# Antibody Fv replacements against an HMA domain-containing protein

Target, an HMA domain-containing protein from a candidate division Zixibacteria bacterium: MKRLKITGMKCPECAQTIKNSLEKVDGVDSALVDLDKDEATIMFEGSGPNDEALITAVKDSGYTADVITPTSKK

Starting Fv (heavy chain H:, light chain L:, each numbered sequentially): VH: QVQLQQSGPGLVKPSQTLSLTCAISGDSISNTWAGWNWIRQSPSRGLEWLGRILLHKKNGNDYALSVKSRITINPDTSKNQFSLQLNSVTPEDTAVYYCARENASKMNAIDIWGQGTLVTVSS VL: DIQMTQSPSSLSASVGDRVTITCRASQTVSKFLAWYQQKPGKAPKLLIYAASSLQSGVPSRFSGSGSGTDFTLTISSLQPEDFATYYCQQGFDDTTFGQGTKVEIK

Predicted starting complex, target first:
């Protein structure tokens, strides 16, 4: 899975909009958008979605995403 | 339609606590896309954001660094109101204070403002 | 803390003039940028949100542009009721305002 830091997301409806946009990206099985953590978690199988495609999908919905370096934290 | 009505004293002595209340009509404080803000304005510093609460986000209170040690913003959902407390005030806290609604669907723009309350900090 | 710097601080203009006000953020605010009009003794009024979206009830002579750090408010043909002070605001992380631009009658 991949994790994104989302900036500007402050409501559940904002989170749903971002989820919908991310789930349209090739290679994404599902997205979990966590309003409390300002994060999205991207679930996939195989090599997964392109990072730039994920960032673009969030940007096109009006928000900003940065890919979080994979860690064991949080 | 949506209105923010402010109340509270306009004169506060130095070292005391400034307390203001904002009553919301035509909207709910529990509105999932709204942030509830306090903003002040003075000739020397212009418009200065003090803080916000987001009721639908864990730890959704954010305060400006300049006042973070002295400020509290509390909701009262039963009265559809929110309040400002600013402790240990000095004459530099003299300003017009506004409560305001932040709208997440407008990329966090402030779309509704209270009428403003002039608070003077003086002996 | 994101600083917002407006330019100019004041300007004099005549009715019918095209007026341009700029706002620069110290770091990216994406499109989380709004513009406000304020007249003496009144609360600010939202004009533009999301950098370029016109608030309901605001005349179409007002327009906004920009993304990231550099933003512009334009009044295409200044009217008598447009003499006021204008503020930009970012809402990207916290909220901060520009110092204001006073538009005066020439």
């Amino acid at each position: 899975m991949k994790r994104l830091k989302i900036t500007g997301m402050k409501c559940p409806e904002c989170a749903q909009t971002i989820k919908n946009s991310l789930e349209k990206v090739d290679g994404v099985d599902s997205a979990l958008v966590d309003l409390d953590k300002d994060e999205a978690t991207i679930m996939f199988e195989g090599s997964g979605p392109n990072d730039e495609a994920l960032i673009t999908a969030v940007k096109d919905s009006g928000y900003t995403a940065d890919v979080i370096t994979p860690t064991s934290k949080k | 339609q949506v209105q923010l009505q402010q109340s509270g004293p306009g004169l506060v002595k130095p070292s005391q606590t400034l307390s203001l209340t904002c009553a919301i009509s035509g909207d709910s404080i529990s509105n999932t896309w709204a942030g509830w803000n306090w903003i002040r304005q003075s000739p020397s510093r212009g418009l200065e954001w003090l803080g916000r609460i987001l009721l639908h986000k864990k730890n959704g209170n954010d305060y400006a660094l300049s006042v973070k040690s002295r400020i509290t913003i509390n909701p009262d959902t039963s009265k559809n109101q929110f309040s400002l407390q600013l402790n240990s005030v000095t004459p530099e806290d003299t300003a017009v204070y506004y409560c305001a609604r932040e709208n997440a669907s407008k990329m966090n723009a402030i779309d509704i403002w209270g009428q403003g309350t002039l608070v003077t900090v003086s002996s | 803390d994101i600083q917002m710097t407006q330019s100019p601080s004041s300007l004099s203009a005549s009715v019918g003039d095209r007026v341009t006000i700029t706002c620069r953020a110290s770091q990216t605010v994406s499109k989380f940028l709004a513009w406000y009009q304020q007249k003496p003794g009144k609360a600010p009024k939202l004009l533009i949100y999301a950098a370029s979206s016109l608030q309901s009830g605001v005349p179409s002579r007002f327009s906004g542009s920009g993304s990231g750090t550099d933003f512009t408010l334009t009044i295409s043909s200044l009217q008598p009721e447009d003499f006021a002070t204008y503020y930009c605001q970012q809402g990207f992380d916290d909220t901060t305002f520009g110092q204001g631009t006073k538009v005066e009658i020439k």

All structures and binding changes described here are computed predictions, not laboratory measurements.

## Round 1: H:N108Q

Q: The starting design has no reliably placed complex, so H:Asn108 in CDR-H3 has no assignable target contacts. What does H:N108Q do?

A: The modelled interface is essentially unchanged, and the parent sequence stays. Glutamine keeps the amide and reaches one methylene farther, but the binding position remains uncertain.

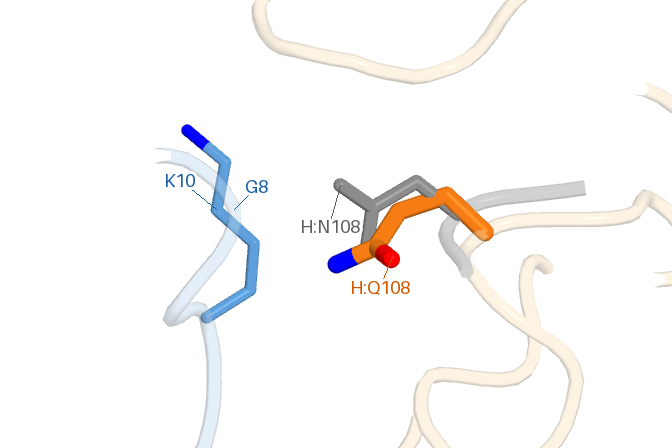
H:N108Q is shown with target Gly8 and Lys10, with the old side chain gray, the new one orange and target residues blue, as in all close-ups. The close-ups each come from a single predicted structure, whose polar contacts are dashed; only those that persist from model to model count as bonds in the text.

## Round 2: H:M107Y

Q: The contacts of the neighboring H:Met107 are equally undefined. How does H:M107Y fare?

A: By the model, the variant is less likely to bind, and it is dropped. A rigid aromatic ring may be harder to accommodate than flexible methionine, though there is still no dependable complex to check this against.

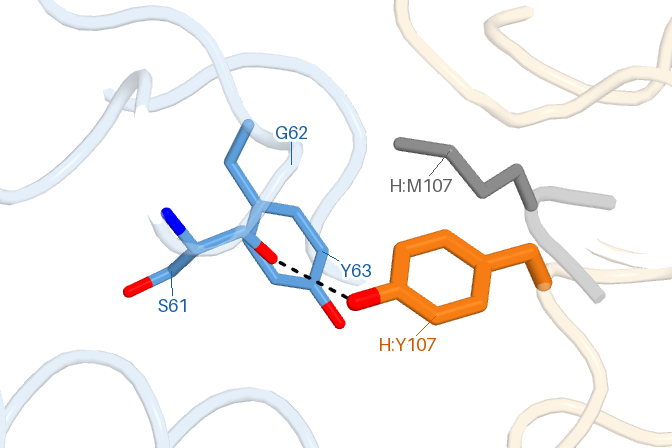
H:M107Y is shown with target Ser61, Gly62 and Tyr63.

## Round 3: L:F32I

Q: L:Phe32 lies in CDR-L1, also without established partners. What happens with L:F32I?

A: The modelled interface deteriorates, so phenylalanine stays. Isoleucine is hydrophobic too, but shorter and branched near the backbone. With the complex unresolved, contacts cannot say which difference matters.

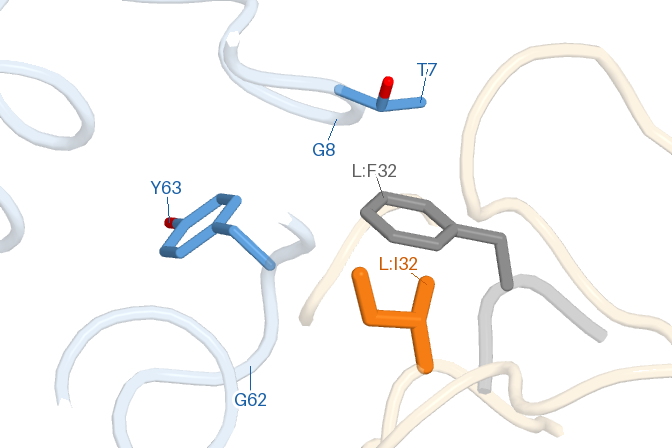
L:F32I is shown with target Thr7, Gly8, Gly62 and Tyr63.

## Round 4: L:S30T

Q: In the same loop, L:Ser30 has no defined contacts. What is the effect of L:S30T?

A: The variant is about as likely to bind as the parent sequence, by the model, and is not kept. Threonine retains the hydroxyl and adds a methyl group, which does not settle the Fv's position on the target.

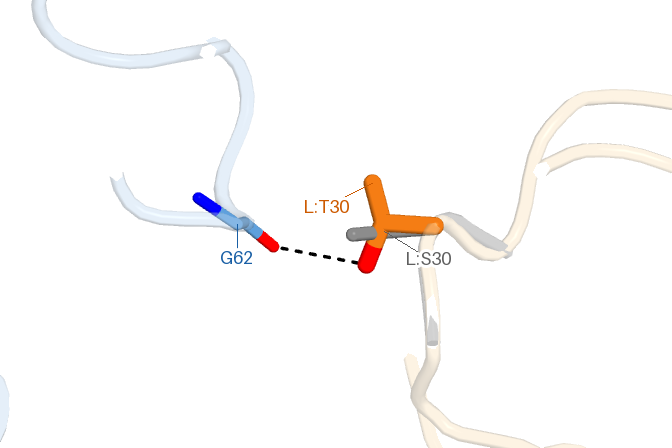
L:S30T is shown with target Gly62, the old binder laid onto the new pose.

## Round 5: H:A34I

Q: H:Ala34 is a small CDR-H1 residue whose partners are likewise unknown. What follows from H:A34I?

A: The modelled interface improves, and the variant becomes the parent sequence. The complex can now be placed, yet H:Ile34 makes no consistent contact with the target. Any benefit is presumably indirect: the larger hydrophobic side chain may brace the surrounding loops.

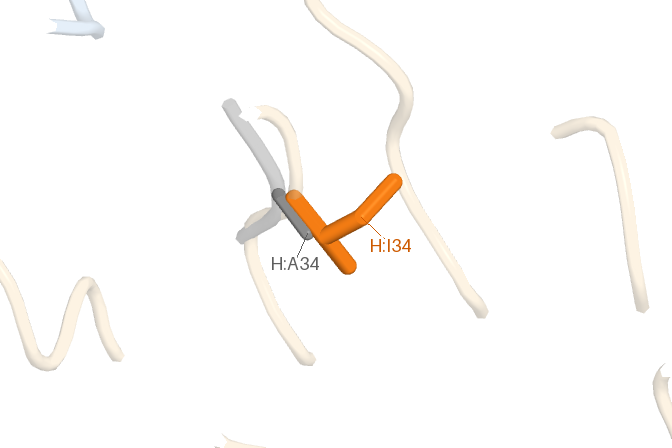
H:A34I is shown, with no target residue close enough to be drawn.

## Round 6: H:A104D

Q: H:Ala104 in CDR-H3 rests against target Cys11. How does the model respond to H:A104D?

A: The modelled interface deteriorates sharply, and the replacement is rejected. The Fv no longer has a reliable position. Aspartate probably forces a charged, water-loving group into a close contact better suited to a methyl.

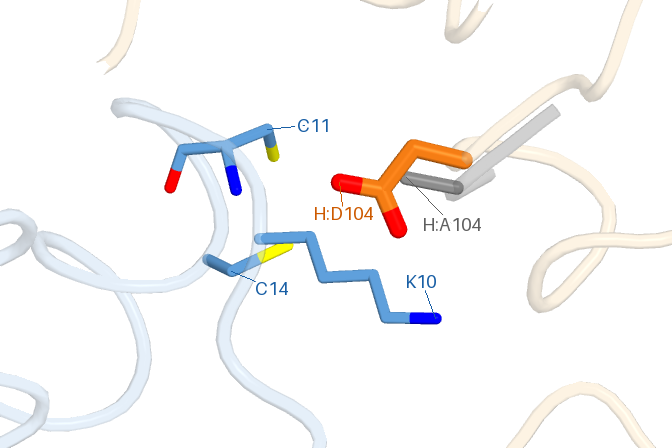
H:A104D is shown with target Lys10, Cys11 and Cys14.

## Round 7: L:S30T + L:F32M

Q: L:Ser30 grazes target Gly62, while L:Phe32 lies against target Gly8 and Tyr63. What does L:S30T + L:F32M do?

A: The pair is more likely to bind, by the model, and both replacements enter the parent sequence. L:Thr30 sits against Gly62 and hydrogen-bonds to its backbone, while L:Met32 keeps the Gly8 and Tyr63 contacts.

Glycine leaves its backbone accessible to a short hydroxyl side chain, and unbranched methionine may adapt to this surface better than phenylalanine or isoleucine. Neither replacement can take sole credit, since L:S30T was tested alone only on the earlier parent sequence.

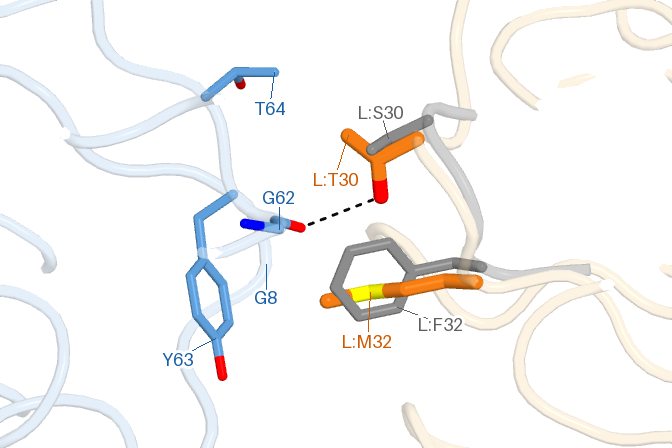
L:S30T + L:F32M is shown with target Gly8, Gly62, Tyr63 and Thr64.

## Round 8: H:E102D + H:N108D

Q: In CDR-H3, H:Glu102 forms a salt bridge with target Lys10, and H:Asn108 touches the same lysine. What comes of H:E102D + H:N108D?

A: By the model, this variant is far less likely to bind, and it is discarded. No dependable complex remains. The shorter acid at H:102 may fall short of the lysine, or a second carboxylate may be costly to bury. More negative charge around this lysine is evidently not enough.

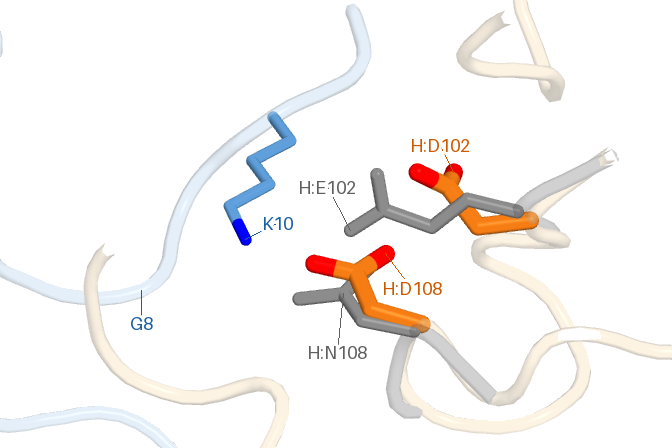
H:E102D + H:N108D is shown with target Gly8 and Lys10, the variant laid onto the earlier design's pose.

## Round 9: H:E102S + L:D93E

Q: Alongside the H:Glu102 salt bridge, L:Asp93 in CDR-L3 hydrogen-bonds to target Lys10 through its own backbone. How does H:E102S + L:D93E fare?

A: The modelled interface deteriorates severely, so neither replacement is kept. The binding position becomes uncertain. Serine cannot form the salt bridge, and the longer acid at L:93 might disturb its loop. Rounds 8 and 9 both suggest that H:Glu102 matters, but neither changes it alone.

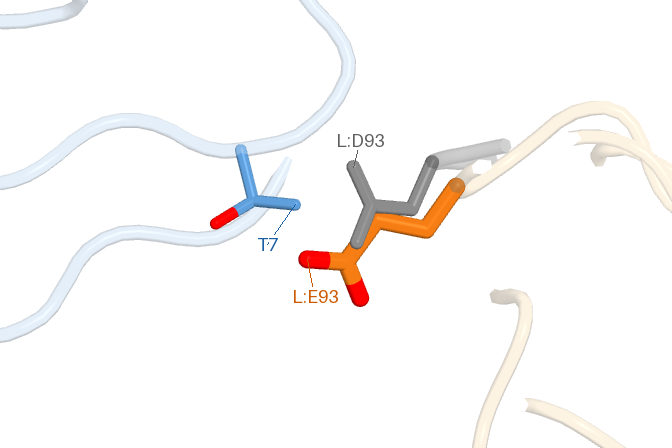
L:D93E is shown with target Thr7, the variant laid onto the earlier design's pose.

## Round 10: L:G91A

Q: The backbone of L:Gly91, in CDR-L3, also hydrogen-bonds to target Lys10. What happens with L:G91A?

A: Binding becomes less likely by the model, and glycine stays. L:Ala91 preserves the hydrogen bond, but H:Asn108 loses its contact with Lys10. Even a methyl group may be enough to shift the loops that meet around this lysine.

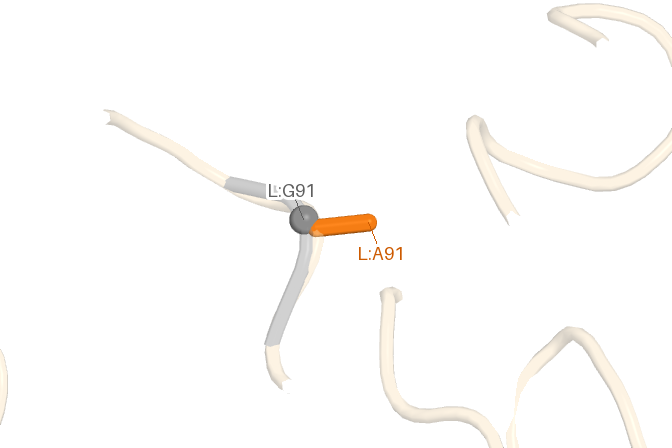
L:G91A is shown, with no target residue close enough to be drawn.

## Round 11: L:G91T + L:F92Y

Q: Next to L:Gly91 and its bond to target Lys10, L:Phe92 leans on target strand residues Thr7 and Thr64. What does L:G91T + L:F92Y bring?

A: The modelled interface deteriorates greatly, and the parent sequence is retained. The complex cannot be placed reliably. Branched threonine is a plausible cause where alanine was already unfavorable, although tyrosine's added hydroxyl could contribute.

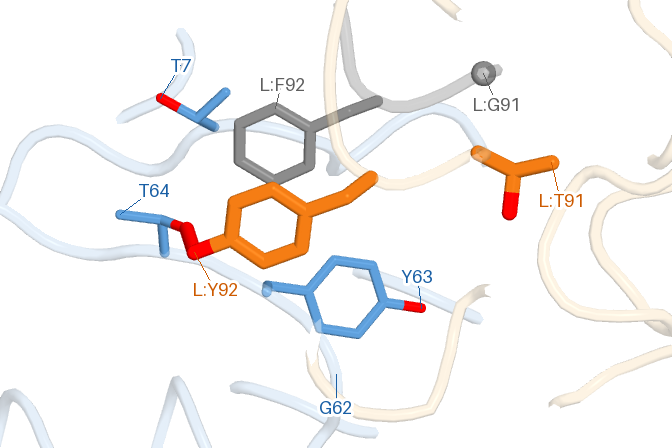
L:G91T + L:F92Y is shown with target Thr7, Gly62, Tyr63 and Thr64.

## Round 12: L:S53T

Q: L:Ser53 in CDR-L2 has no persistent contact with the target. What is the effect of L:S53T?

A: The modelled interface stays much the same, and the replacement is not carried forward. Threonine does not engage the target either, so its extra methyl probably has little to act on.

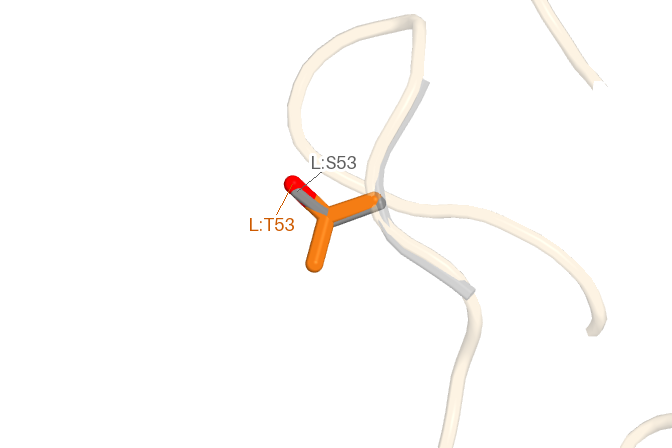
L:S53T is shown, with no target residue close enough to be drawn.

## Round 13: H:H56E

Q: H:His56 in CDR-H2 hydrogen-bonds to the backbone of target Lys10 and rests on Pro12. How does H:H56E turn out?

A: The variant is much less likely to bind, by the model, and is rejected. Its position on the target is unresolved. Histidine can donate a hydrogen bond to a backbone carbonyl, which charged glutamate cannot, and this may explain the loss. Touching a lysine's backbone does not make a site suitable for an acid.

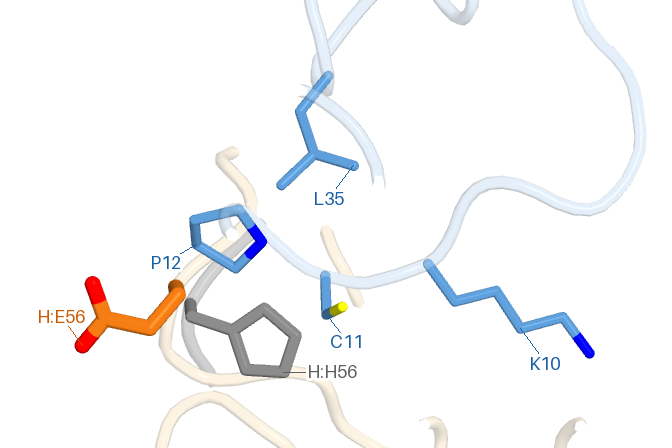
H:H56E is shown with target Lys10, Cys11, Pro12 and Leu35.

## Round 14: H:T32H + H:L54I

Q: H:Thr32 in CDR-H1 touches target Pro12 and hydrogen-bonds to Glu13, both in a helix. H:Leu54 in CDR-H2 just brushes target Lys10. What does H:T32H + H:L54I do?

A: The modelled interface deteriorates, and both replacements are dropped. No trustworthy complex emerges. Histidine may be too bulky beside the helix, or isoleucine's branching may alter CDR-H2; the effects cannot be separated.

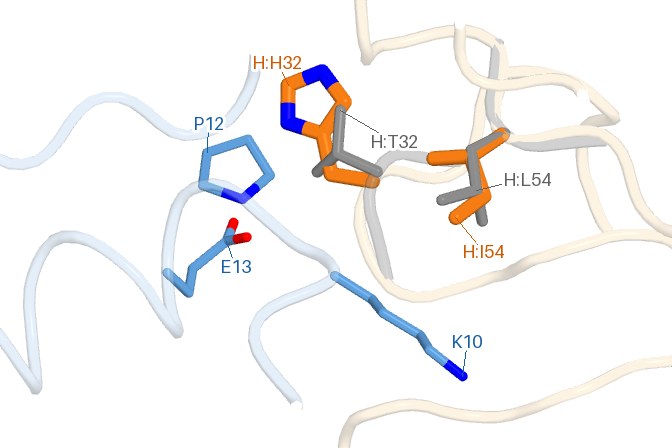
H:T32H + H:L54I is shown with target Lys10, Pro12 and Glu13.

## Round 15: L:F92G

Q: L:Phe92 lies against target Thr7 and Thr64. What follows from L:F92G?

A: The modelled interface improves greatly, and L:F92G joins the parent sequence. L:Gly92 gives up the ring's contacts and hydrogen-bonds to target Lys10 through its backbone, while L:Asp93 loses its own backbone bond to that lysine.

The changes spread to other loops. H:Met107 now touches target Tyr63, H:Asn108 hydrogen-bonds to the Gly8 backbone, and L:Thr30 reaches Lys59. Meanwhile H:His56 leaves Pro12 and H:Lys57 leaves Leu35. Removing the ring probably lets CDR-L3 relax and the Fv settle differently, so a side chain that makes contacts can still obstruct a better fit.

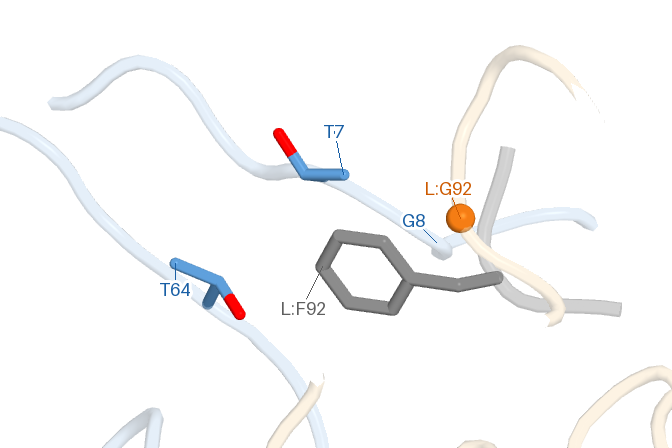
L:F92G is shown with target Thr7, Gly8 and Thr64.

## Round 16: L:M32F + L:G92Y

Q: L:Met32 touches target Gly8 and Tyr63, and the L:Gly92 backbone bonds to target Lys10. How does L:M32F + L:G92Y fare?

A: By the model, binding is far less likely, so the parent sequence stands. The complex loses its defined arrangement. Returning an aromatic ring to L:92 probably undoes the benefit of glycine, though the restored L:Phe32 may share responsibility.

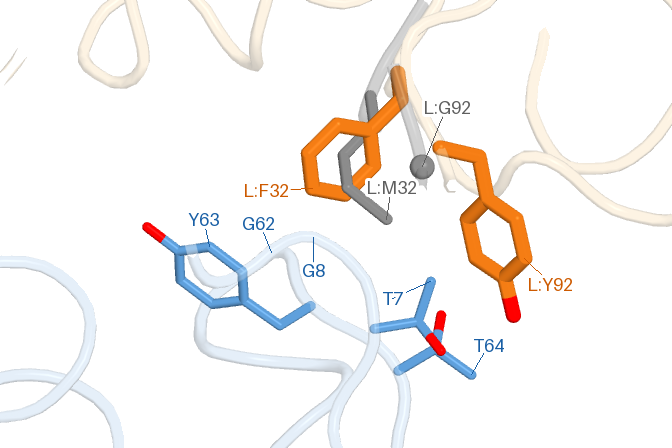
L:M32F + L:G92Y is shown with target Thr7, Gly8, Gly62, Tyr63 and Thr64.

## Round 17: H:T32I + L:G92R

Q: H:Thr32 now contacts only target Pro12, and L:Gly92 holds its backbone bond to target Lys10. What happens with H:T32I + L:G92R?

A: The modelled interface deteriorates, and neither replacement is kept. H:Ile32 still touches Pro12. In place of the Lys10 bond, L:Arg92 lies against target Thr7 and Thr64, hydrogen-bonds to Thr64 and forms a backbone-to-backbone bond with Gly8.

However, L:Asp93 loses its salt bridge to target Lys5 and its bond to the Gly8 backbone, and L:Thr30 parts from Lys59. Arginine's new contacts seem to come at its neighbors' expense, although a cost from isoleucine cannot be excluded.

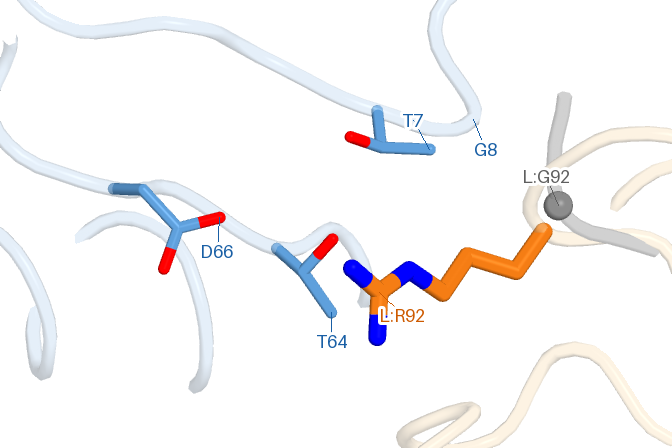
L:G92R is shown with target Thr7, Gly8, Thr64 and Asp66.

## Round 18: L:G91H + L:D93Y

Q: L:Gly91 now only skims target Gly8 and Lys10. L:Asp93 forms a salt bridge with target Lys5, touches Thr7 and hydrogen-bonds to the Gly8 backbone. What does L:G91H + L:D93Y do?

A: The modelled interface deteriorates steeply, and the pair is rejected. L:His91 merely grazes Lys10, and L:Tyr93 retains only the Thr7 contact. Losing the aspartate's polar interactions is a likely cause, and histidine may also crowd a position where no side chain tried has helped.

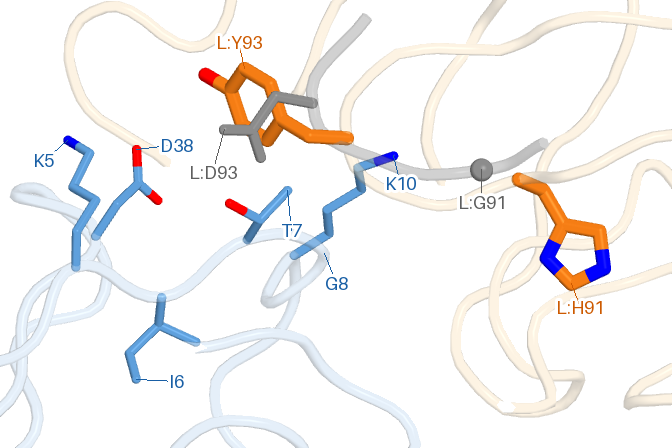
L:G91H + L:D93Y is shown with target Lys5, Ile6, Thr7, Gly8, Lys10 and Asp38.

## The final design

The best design is the parent sequence from round 15, carrying H:A34I + L:S30T + L:F32M + L:F92G. By the model, it is far more likely to bind than the start, and its interface is predicted with confidence.

Final Fv: VH: QVQLQQSGPGLVKPSQTLSLTCAISGDSISNTWIGWNWIRQSPSRGLEWLGRILLHKKNGNDYALSVKSRITINPDTSKNQFSLQLNSVTPEDTAVYYCARENASKMNAIDIWGQGTLVTVSS VL: DIQMTQSPSSLSASVGDRVTITCRASQTVTKMLAWYQQKPGKAPKLLIYAASSLQSGVPSRFSGSGSGTDFTLTISSLQPEDFATYYCQQGGDDTTFGQGTKVEIK

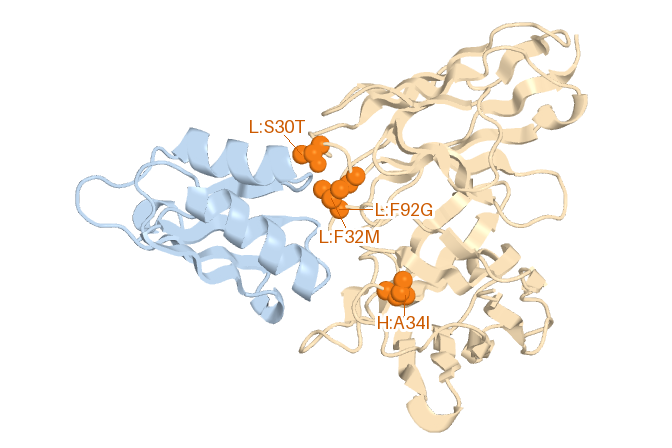
The whole final complex is shown with the target pale blue, the binder pale orange and the side chains that differ from the start as orange spheres.

## What this target wants from a binder

The predictions favor surrounding the target loop at Gly8 and Lys10 with precisely placed partners. Lys10 receives a salt bridge from H:Glu102 and a hydrogen bond from the L:Gly92 backbone, while its own backbone bonds to H:His56. H:Asn108 touches it and bonds to the Gly8 backbone. H:Leu54 and H:Arg52 also lie against Lys10, the arginine despite its like charge.

In CDR-L3, the predictions favor glycine at both L:91 and L:92, followed by an aspartate that reaches target Lys5 and Gly8. Around target Gly62 and Tyr63, the preferred combination is a short hydroxyl side chain at L:30 with flexible methionines at L:32 and H:107.

Small H:Ala104 suits target Cys11, H:Thr32 meets Pro12, and hydrophobic H:Ile34 appears to help indirectly. H:Trp33 covers target Cys11 and Glu13, and H:Lys57 and H:Lys58 engage the acidic Asp36 and Asp38 patch, though these binder positions were never varied.

The predictions argue against acids at H:56 or H:104 and against added bulk at L:91 or L:92. With less certainty, because the evidence comes from paired replacements, they also discourage shortening H:Glu102 or replacing L:Asp93.